User: Which surface of this gammaproteobacterial thioredoxin does my nanobody cover?

Target: MTNQVIKLNDQNFESLNKKDAKLVVRLWAEWCAPCQMMSPIYEQVADNLADENIIMGELNIDDFPSVAAKLAVRSIPTVVVFKNGKEINRSVGMMPAPELQALILKD

Starting nanobody: EVQLVESGGGLVQPGRSLTLSCAASGSISDSIWVGWYRQAPGKQRELVAAIFGGYTYYADSVKGRFTISRDNAKNSIYLQMNSLRPEDTALYYCARGDGYSAETYYWGQGTQVTVSS

Here is the predicted structure of the unmutated complex.
Amino acid sequence: MTNQVIKLNDQNFESLNKKDAKLVVRLWAEWCAPCQMMSPIYEQVADNLADENIIMGELNIDDFPSVAAKLAVRSIPTVVVFKNGKEINRSVGMMPAPELQALILKD
Amino acid sequence: EVQLVESGGGLVQPGRSLTLSCAASGSISDSIWVGWYRQAPGKQRELVAAIFGGYTYYADSVKGRFTISRDNAKNSIYLQMNSLRPEDTALYYCARGDGYSAETYYWGQGTQVTVSS
Repeated sequence: MTNQVIKLNDQNFESLNKKDAKLVVRLWAEWCAPCQMMSPIYEQVADNLADENIIMGELNIDDFPSVAAKLAVRSIPTVVVFKNGKEINRSVGMMPAPELQALILKD
Repeated sequence: EVQLVESGGGLVQPGRSLTLSCAASGSISDSIWVGWYRQAPGKQRELVAAIFGGYTYYADSVKGRFTISRDNAKNSIYLQMNSLRPEDTALYYCARGDGYSAETYYWGQGTQVTVSS
């Protein structure tokens, strides 16, 4: 399992958000320095959670601005956690792996 | 007031090295990110390297050749550029943020790096 992070778009975001799993969405952009530094942290957390019923995704806000607008994202990086199609947690800014895992696992 | 001043640019032959320096007027610390961007003529500004606490980032085009570092006591940020290529020719900018997000950036005026035979 070399990469557990799914690249989201306007189509698969909607379909994945309907599944009986948590959906985690990281909003990012190529120009965003803290987003780029967070990428290996996010990949490590995705690997750590690979056996959980959790879908780890990321969405480029420049490529899919309509999804970013739908989620009311005003600053990046932002991580949004969905369960049963409903947002249950959100955090803005880069964070270390233990904090990110706690955000994702919290109910 | 945050000010950033880059230096160390110049004209060099391919394969040579340069060290860029950036002097910050305000304190820098491990709790803020700092980085280097570059802009070639006719292209958009791109992120080259960044450092935040113990985390680093390098663009794929510079991995293994460039090294970012900082000296918080001197309020200075450095970019060691080895094995320079003509494609590295650009105006190089030092940058920093105010926190953990990309909402506010402070920029220097840039220092020109030209790699040519």

Reply: It covers the target's active-site segment, Trp31 to Pro34, the helix bearing Gln36, Met37 and Ile41, and the loops around Ser75 and Met94. Much of this surface is nonpolar, with exposed backbone available for hydrogen bonds. Both chains are numbered sequentially, without an antibody scheme. All structures and binding changes here are computational predictions, not experimental observations.

User: What does mutating the binder's alanine 50 to valine do?

Reply: It is predicted to weaken binding. Ala50, in CDR2, rests against the target's Met37, whereas the valine variant cannot be placed reliably. Two extra methyl groups may be more than this spot can hold.

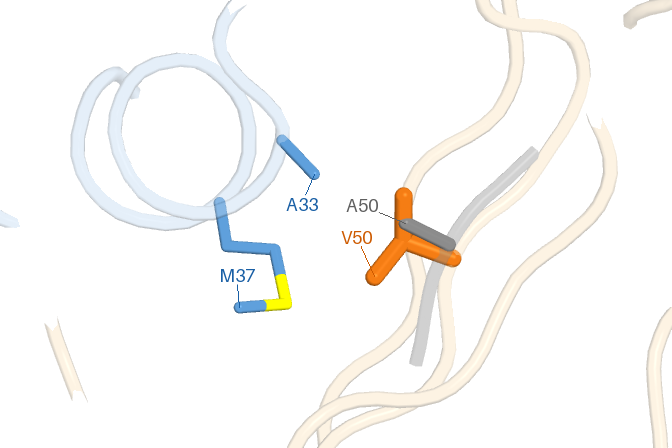
Alanine 50 to valine, with the old side chain gray, the new one orange, and target Ala33 and Met37 blue. Each close-up shows one of several predicted models, with close polar atoms joined by dashes; a bond that most other predictions lack is treated as absent in the text.

User: What about tyrosine 57 to methionine?

Reply: The modelled interaction gets much weaker. Tyr57, also in CDR2, lies against target Gln36 and Met37, and with methionine no dependable binding arrangement emerges. A flexible chain may be a poor substitute for a broad, rigid ring.

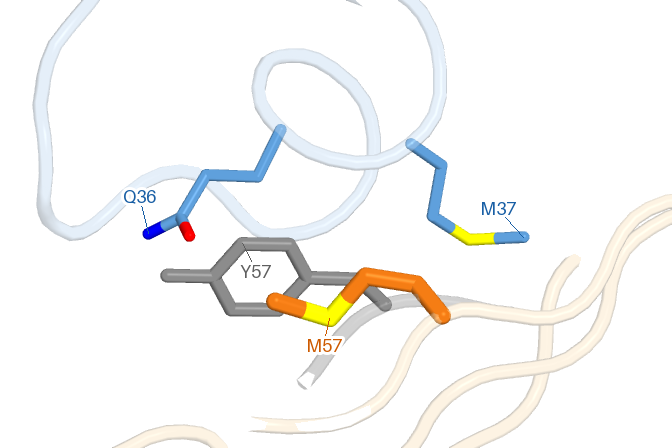
Tyrosine 57 to methionine, beside target Gln36 and Met37.

User: And tyrosine 57 to isoleucine?

Reply: This variant underperforms badly in silico. Its placement is uncertain, so I cannot say what replaces the ring's contacts with the target helix. Hydrophobic character alone seems insufficient here.

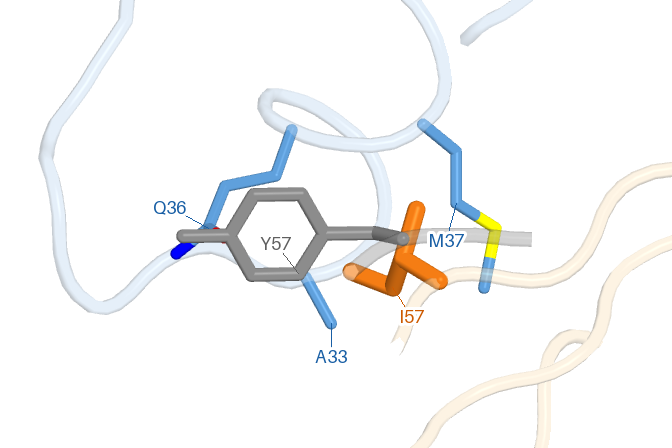
Tyrosine 57 to isoleucine, with target Ala33, Gln36 and Met37.

User: How does tyrosine 57 to threonine fare?

Reply: It is predicted to be very harmful, and the complex is too uncertain to interpret. Threonine has a hydroxyl, as tyrosine does, but is probably too short to cover target Gln36 and Met37 in the same way.

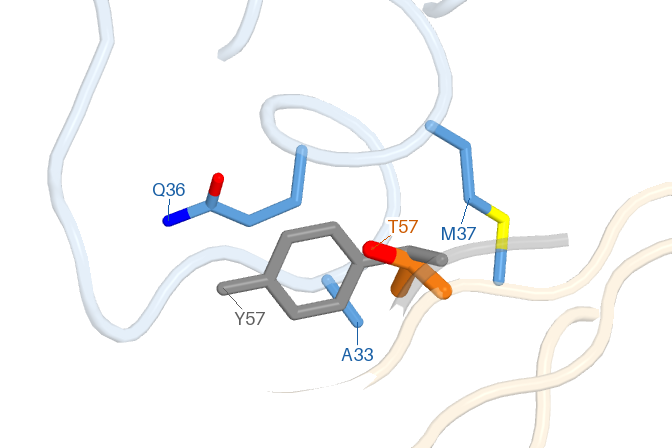
Tyrosine 57 to threonine, near target Ala33, Gln36 and Met37.

User: What happens with isoleucine 51 to threonine?

Reply: Predicted binding is about the same. Either side chain at this CDR2 position only grazes target Met37, which may explain why a smaller, more polar residue is tolerated. The starting design remains the parent sequence, on which each variant is built until one outperforms it.

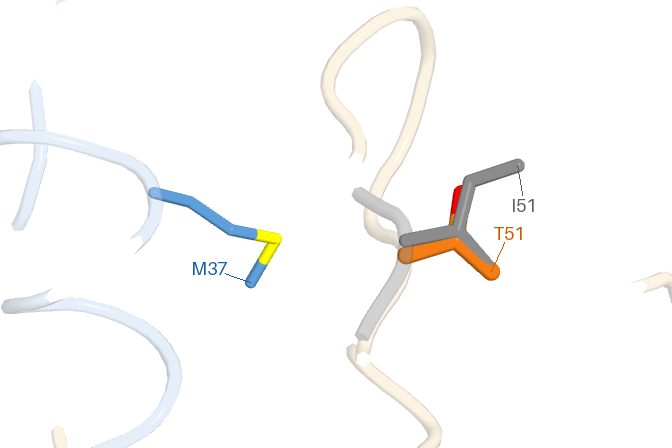
Isoleucine 51 to threonine, with target Met37.

User: What about serine 101 to threonine?

Reply: The modelled interaction gets stronger, and this variant becomes the parent sequence. Ser101, in CDR3, hydrogen-bonds to target Ser75. Thr101 instead brushes lightly against target Pro34, Ser75, Ile76, Pro77, Val92 and Gly93. Its added methyl may fill a small hollow among them, though such faint contacts do not clearly explain the gain.

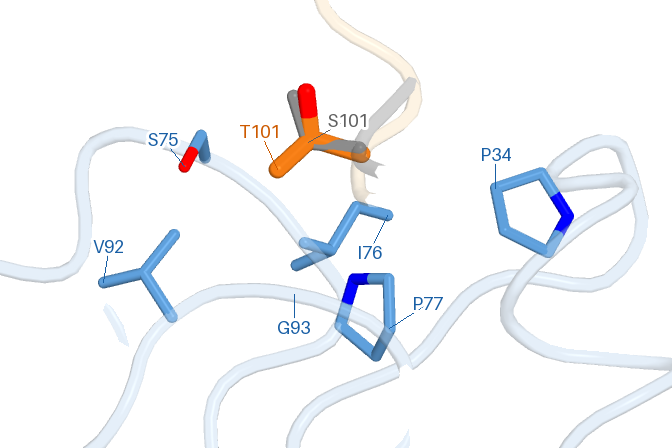
Serine 101 to threonine, among target Pro34, Ser75, Ile76, Pro77, Val92 and Gly93.

User: How does alanine 50 to leucine compare?

Reply: This variant is predicted to bind far more weakly than the parent sequence. Alanine's contact with target Met37 gives way to a complex with no trustworthy geometry. Taken with valine, this suggests that larger side chains crowd the target helix, however well their nonpolar chemistry suits methionine.

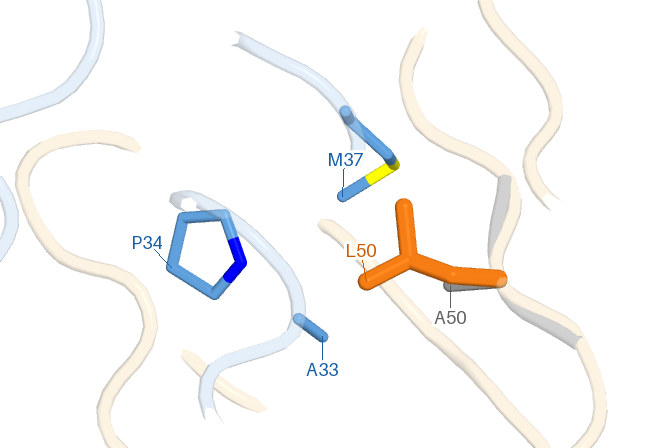
Alanine 50 to leucine, overlaid on the earlier design's pose, with target Ala33, Pro34 and Met37.

User: And glutamate 103 to glutamine?

Reply: It is predicted to be harmless, but brings no gain and is not kept. Glu103, in CDR3, leans on target Ser75 and hydrogen-bonds to it. Glutamine hardly reaches that serine, while the binder's Tyr100 gains packing against target Met94. The negative charge appears dispensable.

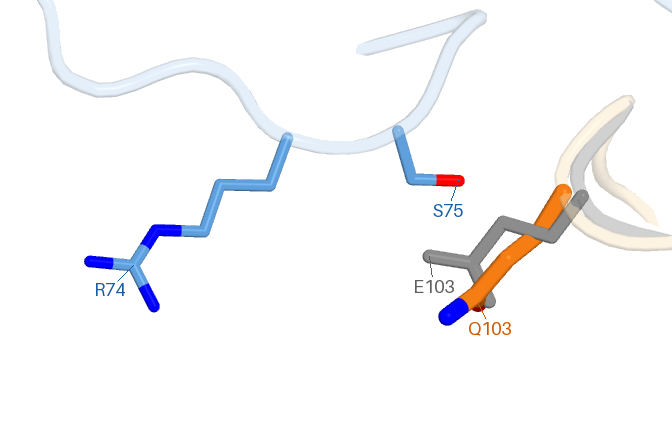
Glutamate 103 to glutamine, beside target Arg74 and Ser75.

User: What does threonine 101 to isoleucine do?

Reply: It is predicted to weaken binding sharply. Threonine sits lightly between target Pro34 and the two loops, but the isoleucine variant has no reliable fit. Since both serine and threonine are accommodated, the cause could be extra bulk, loss of the hydroxyl, or both.

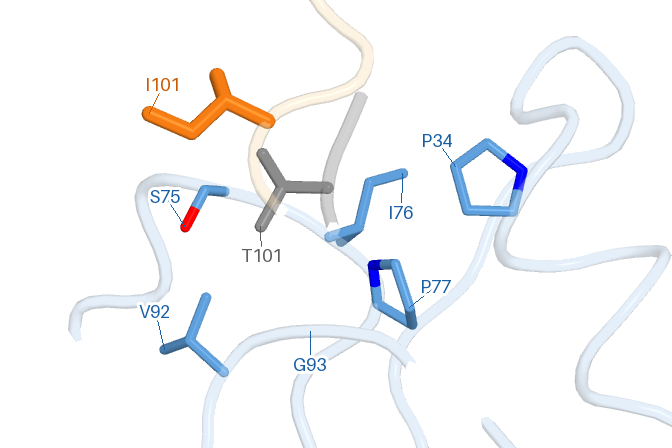
Threonine 101 to isoleucine, among target Pro34, Ser75, Ile76, Pro77, Val92 and Gly93.

User: What about tyrosine 100 to arginine?

Reply: The modelled interaction holds steady, so tyrosine stays. Tyr100, in CDR3, contacts target Gly93 and forms a backbone-to-backbone hydrogen bond with Met94. Arginine preserves both, adds packing on target Met94, and hydrogen-bonds to the backbone of Val92 and Met94. The cost of restraining and desolvating a long, charged side chain may offset these additions.

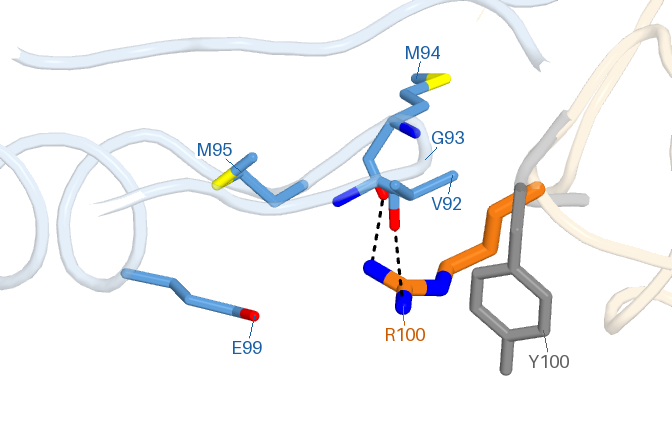
Tyrosine 100 to arginine, with target Val92, Gly93, Met94, Met95 and Glu99.

User: How does alanine 102 to phenylalanine fare?

Reply: It underperforms in silico. Ala102, in CDR3, nestles against target Trp31 and Cys32, and its backbone hydrogen-bonds to that of Ile76. Phenylalanine retains all this and also reaches target Pro34, so the contacts do not explain the loss. The large ring may strain the fit at the active site.

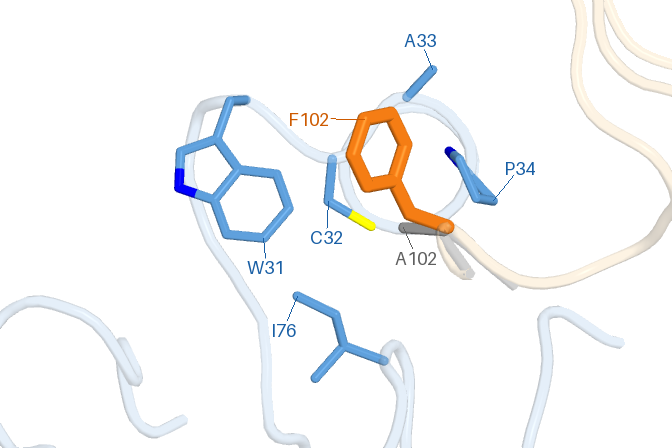
Alanine 102 to phenylalanine, with target Trp31, Cys32, Ala33, Pro34 and Ile76.

User: And tyrosine 57 to glutamine?

Reply: Predicted binding becomes much weaker. In the current parent sequence, tyrosine packs against target Gln36; with glutamine, the binder's position is unresolved. Methionine, isoleucine, threonine and glutamine differ in size and polarity, but all lack an aromatic ring, which is probably what matters.

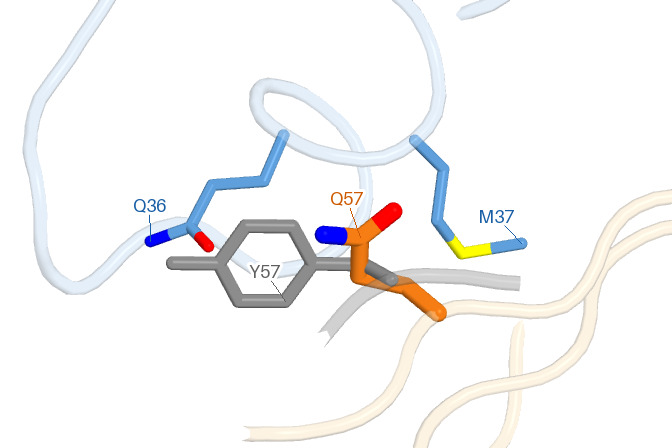
Tyrosine 57 to glutamine, beside target Gln36 and Met37.

User: What happens with phenylalanine 52 to leucine?

Reply: This variant is predicted to bind more tightly and becomes the parent sequence. Both side chains at this CDR2 position sit against target Met37 and Met94, and with leucine the binder's Tyr100 also packs against Met94. A smaller hydrophobic residue may let the binder settle more snugly around the methionines.

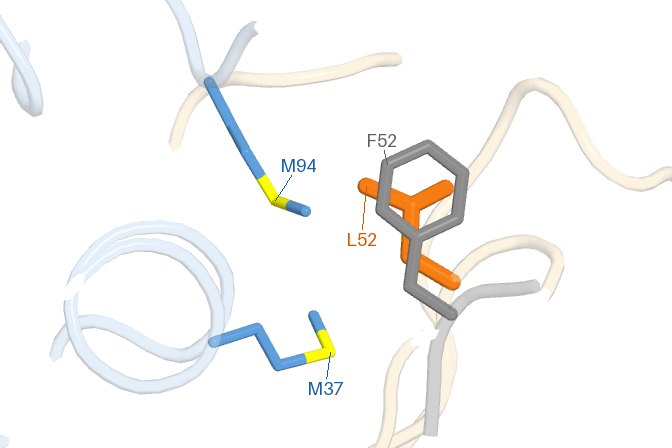
Phenylalanine 52 to leucine, with target Met37 and Met94.

User: What about glutamate 103 to valine?

Reply: It makes little difference in silico, and glutamate stays. Valine turns a glancing contact with target Ser75 into closer packing, but the binder's Tyr105 loses both its packing on target Trp31 and its hydrogen bond to that residue's backbone. These changes may cancel out.

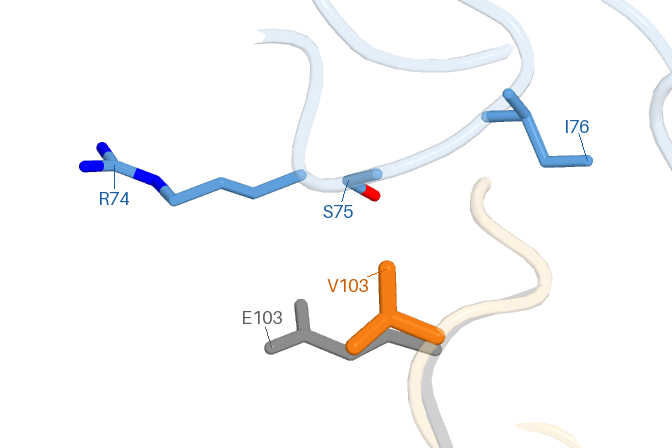
Glutamate 103 to valine, near target Arg74, Ser75 and Ile76.

User: And threonine 56 to tyrosine?

Reply: The mutation is predicted to be neutral and is not carried forward. This CDR2 residue only skims target Met37 before and after, so the added ring apparently finds little to engage.

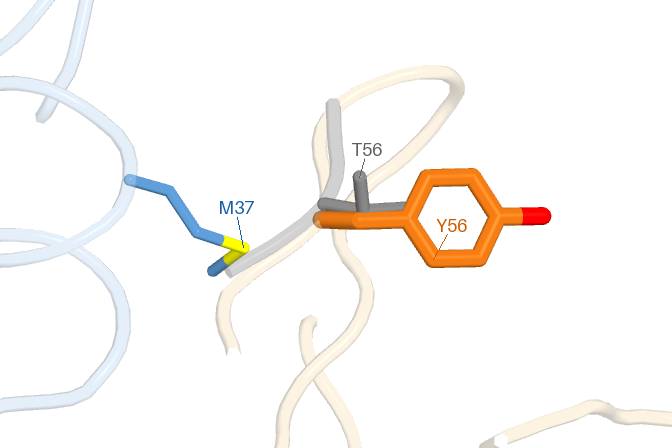
Threonine 56 to tyrosine, with target Met37.

User: What does tyrosine 105 to isoleucine do?

Reply: It is predicted to be helpful and joins the parent sequence. Tyr105, in CDR3, lies against target Trp31 and hydrogen-bonds to its backbone. Isoleucine gives up that bond but keeps the packing, while the binder's Thr101 gains a hydrogen bond to target Ser75. A compact nonpolar side chain on the tryptophan may allow the whole loop to sit better.

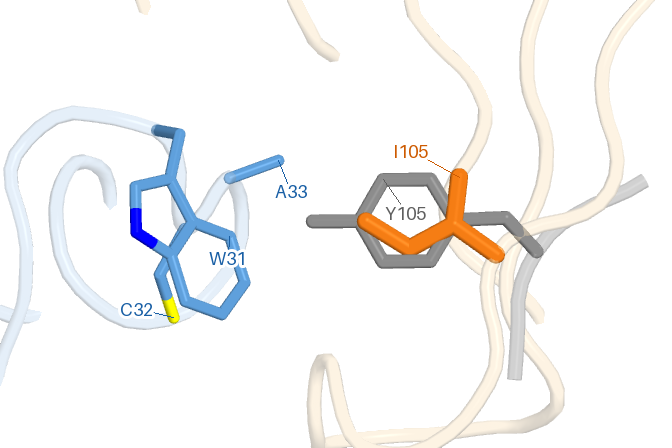
Tyrosine 105 to isoleucine, beside target Trp31, Cys32 and Ala33.

User: How does the binder's tryptophan 33 to glutamate fare?

Reply: The modelled interaction gets far weaker. Trp33, in CDR1, covers target Ala33 and Pro34, while glutamate reaches only the proline. Elsewhere, binder Ala50 loses its packing on target Met37, Leu52 its packing on Met94, and Thr101 its hydrogen bond to Ser75. A charge probably suits this nonpolar patch poorly, and the large ring may also support neighboring contacts.

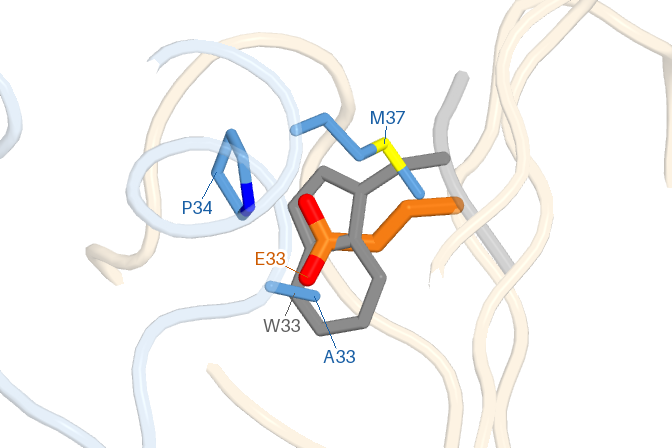
Tryptophan 33 to glutamate, with target Ala33, Pro34 and Met37.

User: What about leucine 52 to isoleucine?

Reply: Predicted binding is essentially unchanged, so leucine stays. Isoleucine meets the same target residues, Met37 and Met94, although binder Thr101 loses its hydrogen bond to target Ser75. Either branching pattern seems acceptable, and that bond alone does not appear decisive.

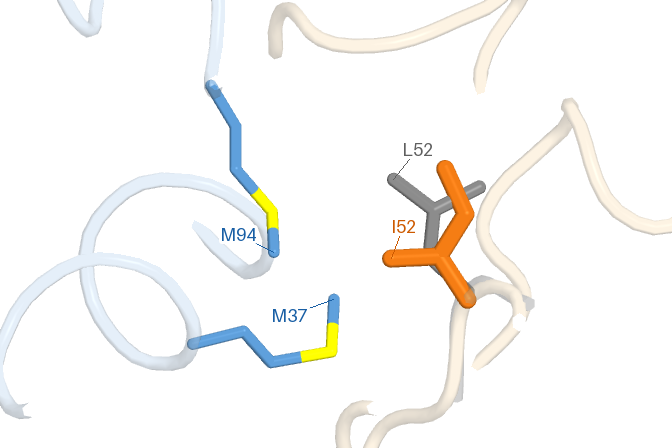
Leucine 52 to isoleucine, beside target Met37 and Met94.

User: Which design ranks best overall?

Reply: The one combining serine 101 to threonine, phenylalanine 52 to leucine and tyrosine 105 to isoleucine. It outperforms the starting nanobody by a wide margin in silico, and its interface is predicted with confidence.

Its sequence is: EVQLVESGGGLVQPGRSLTLSCAASGSISDSIWVGWYRQAPGKQRELVAAILGGYTYYADSVKGRFTISRDNAKNSIYLQMNSLRPEDTALYYCARGDGYTAETIYWGQGTQVTVSS

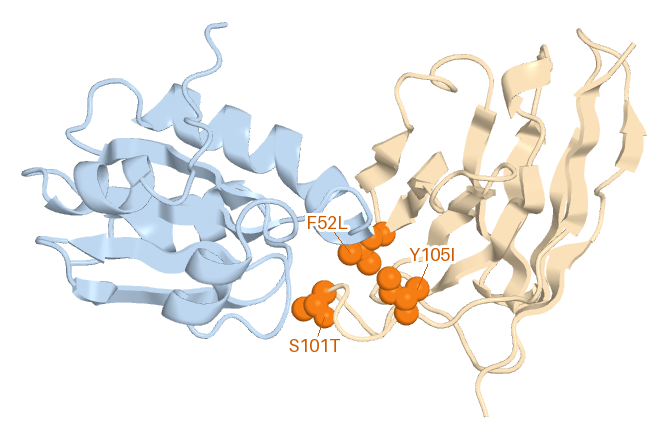
The whole final complex, with the target pale blue, the binder pale orange, and side chains that differ from the start as orange spheres.

User: What does this target want from a binder?

Reply: The predictions favor closely fitted, mostly nonpolar side chains. Along the target helix, that means aromatic rings at binder Trp33, over Ala33 and Pro34, and at Tyr57, against Gln36. It also means a small Ala50 against target Met37, and leucine or isoleucine at binder position 52 against Met37 and Met94. The binder's Tyr55 and framework Leu47 add packing, and its Tyr37 hydrogen-bonds to the backbone of target Trp31, though no variant tests them.

In CDR3, positions 100 and 102 make backbone hydrogen bonds with target Met94 and Ile76. The predictions favor threonine at 101, alanine at 102, and isoleucine at 105 against target Trp31. Binder positions 51, 56, 100 and 103 tolerate the mutations tried, without gain.

They argue against extra bulk at 50 or 102, isoleucine at 101, removing the ring at 57, and glutamate at 33. On this surface, additional contacts do not by themselves mean tighter predicted binding.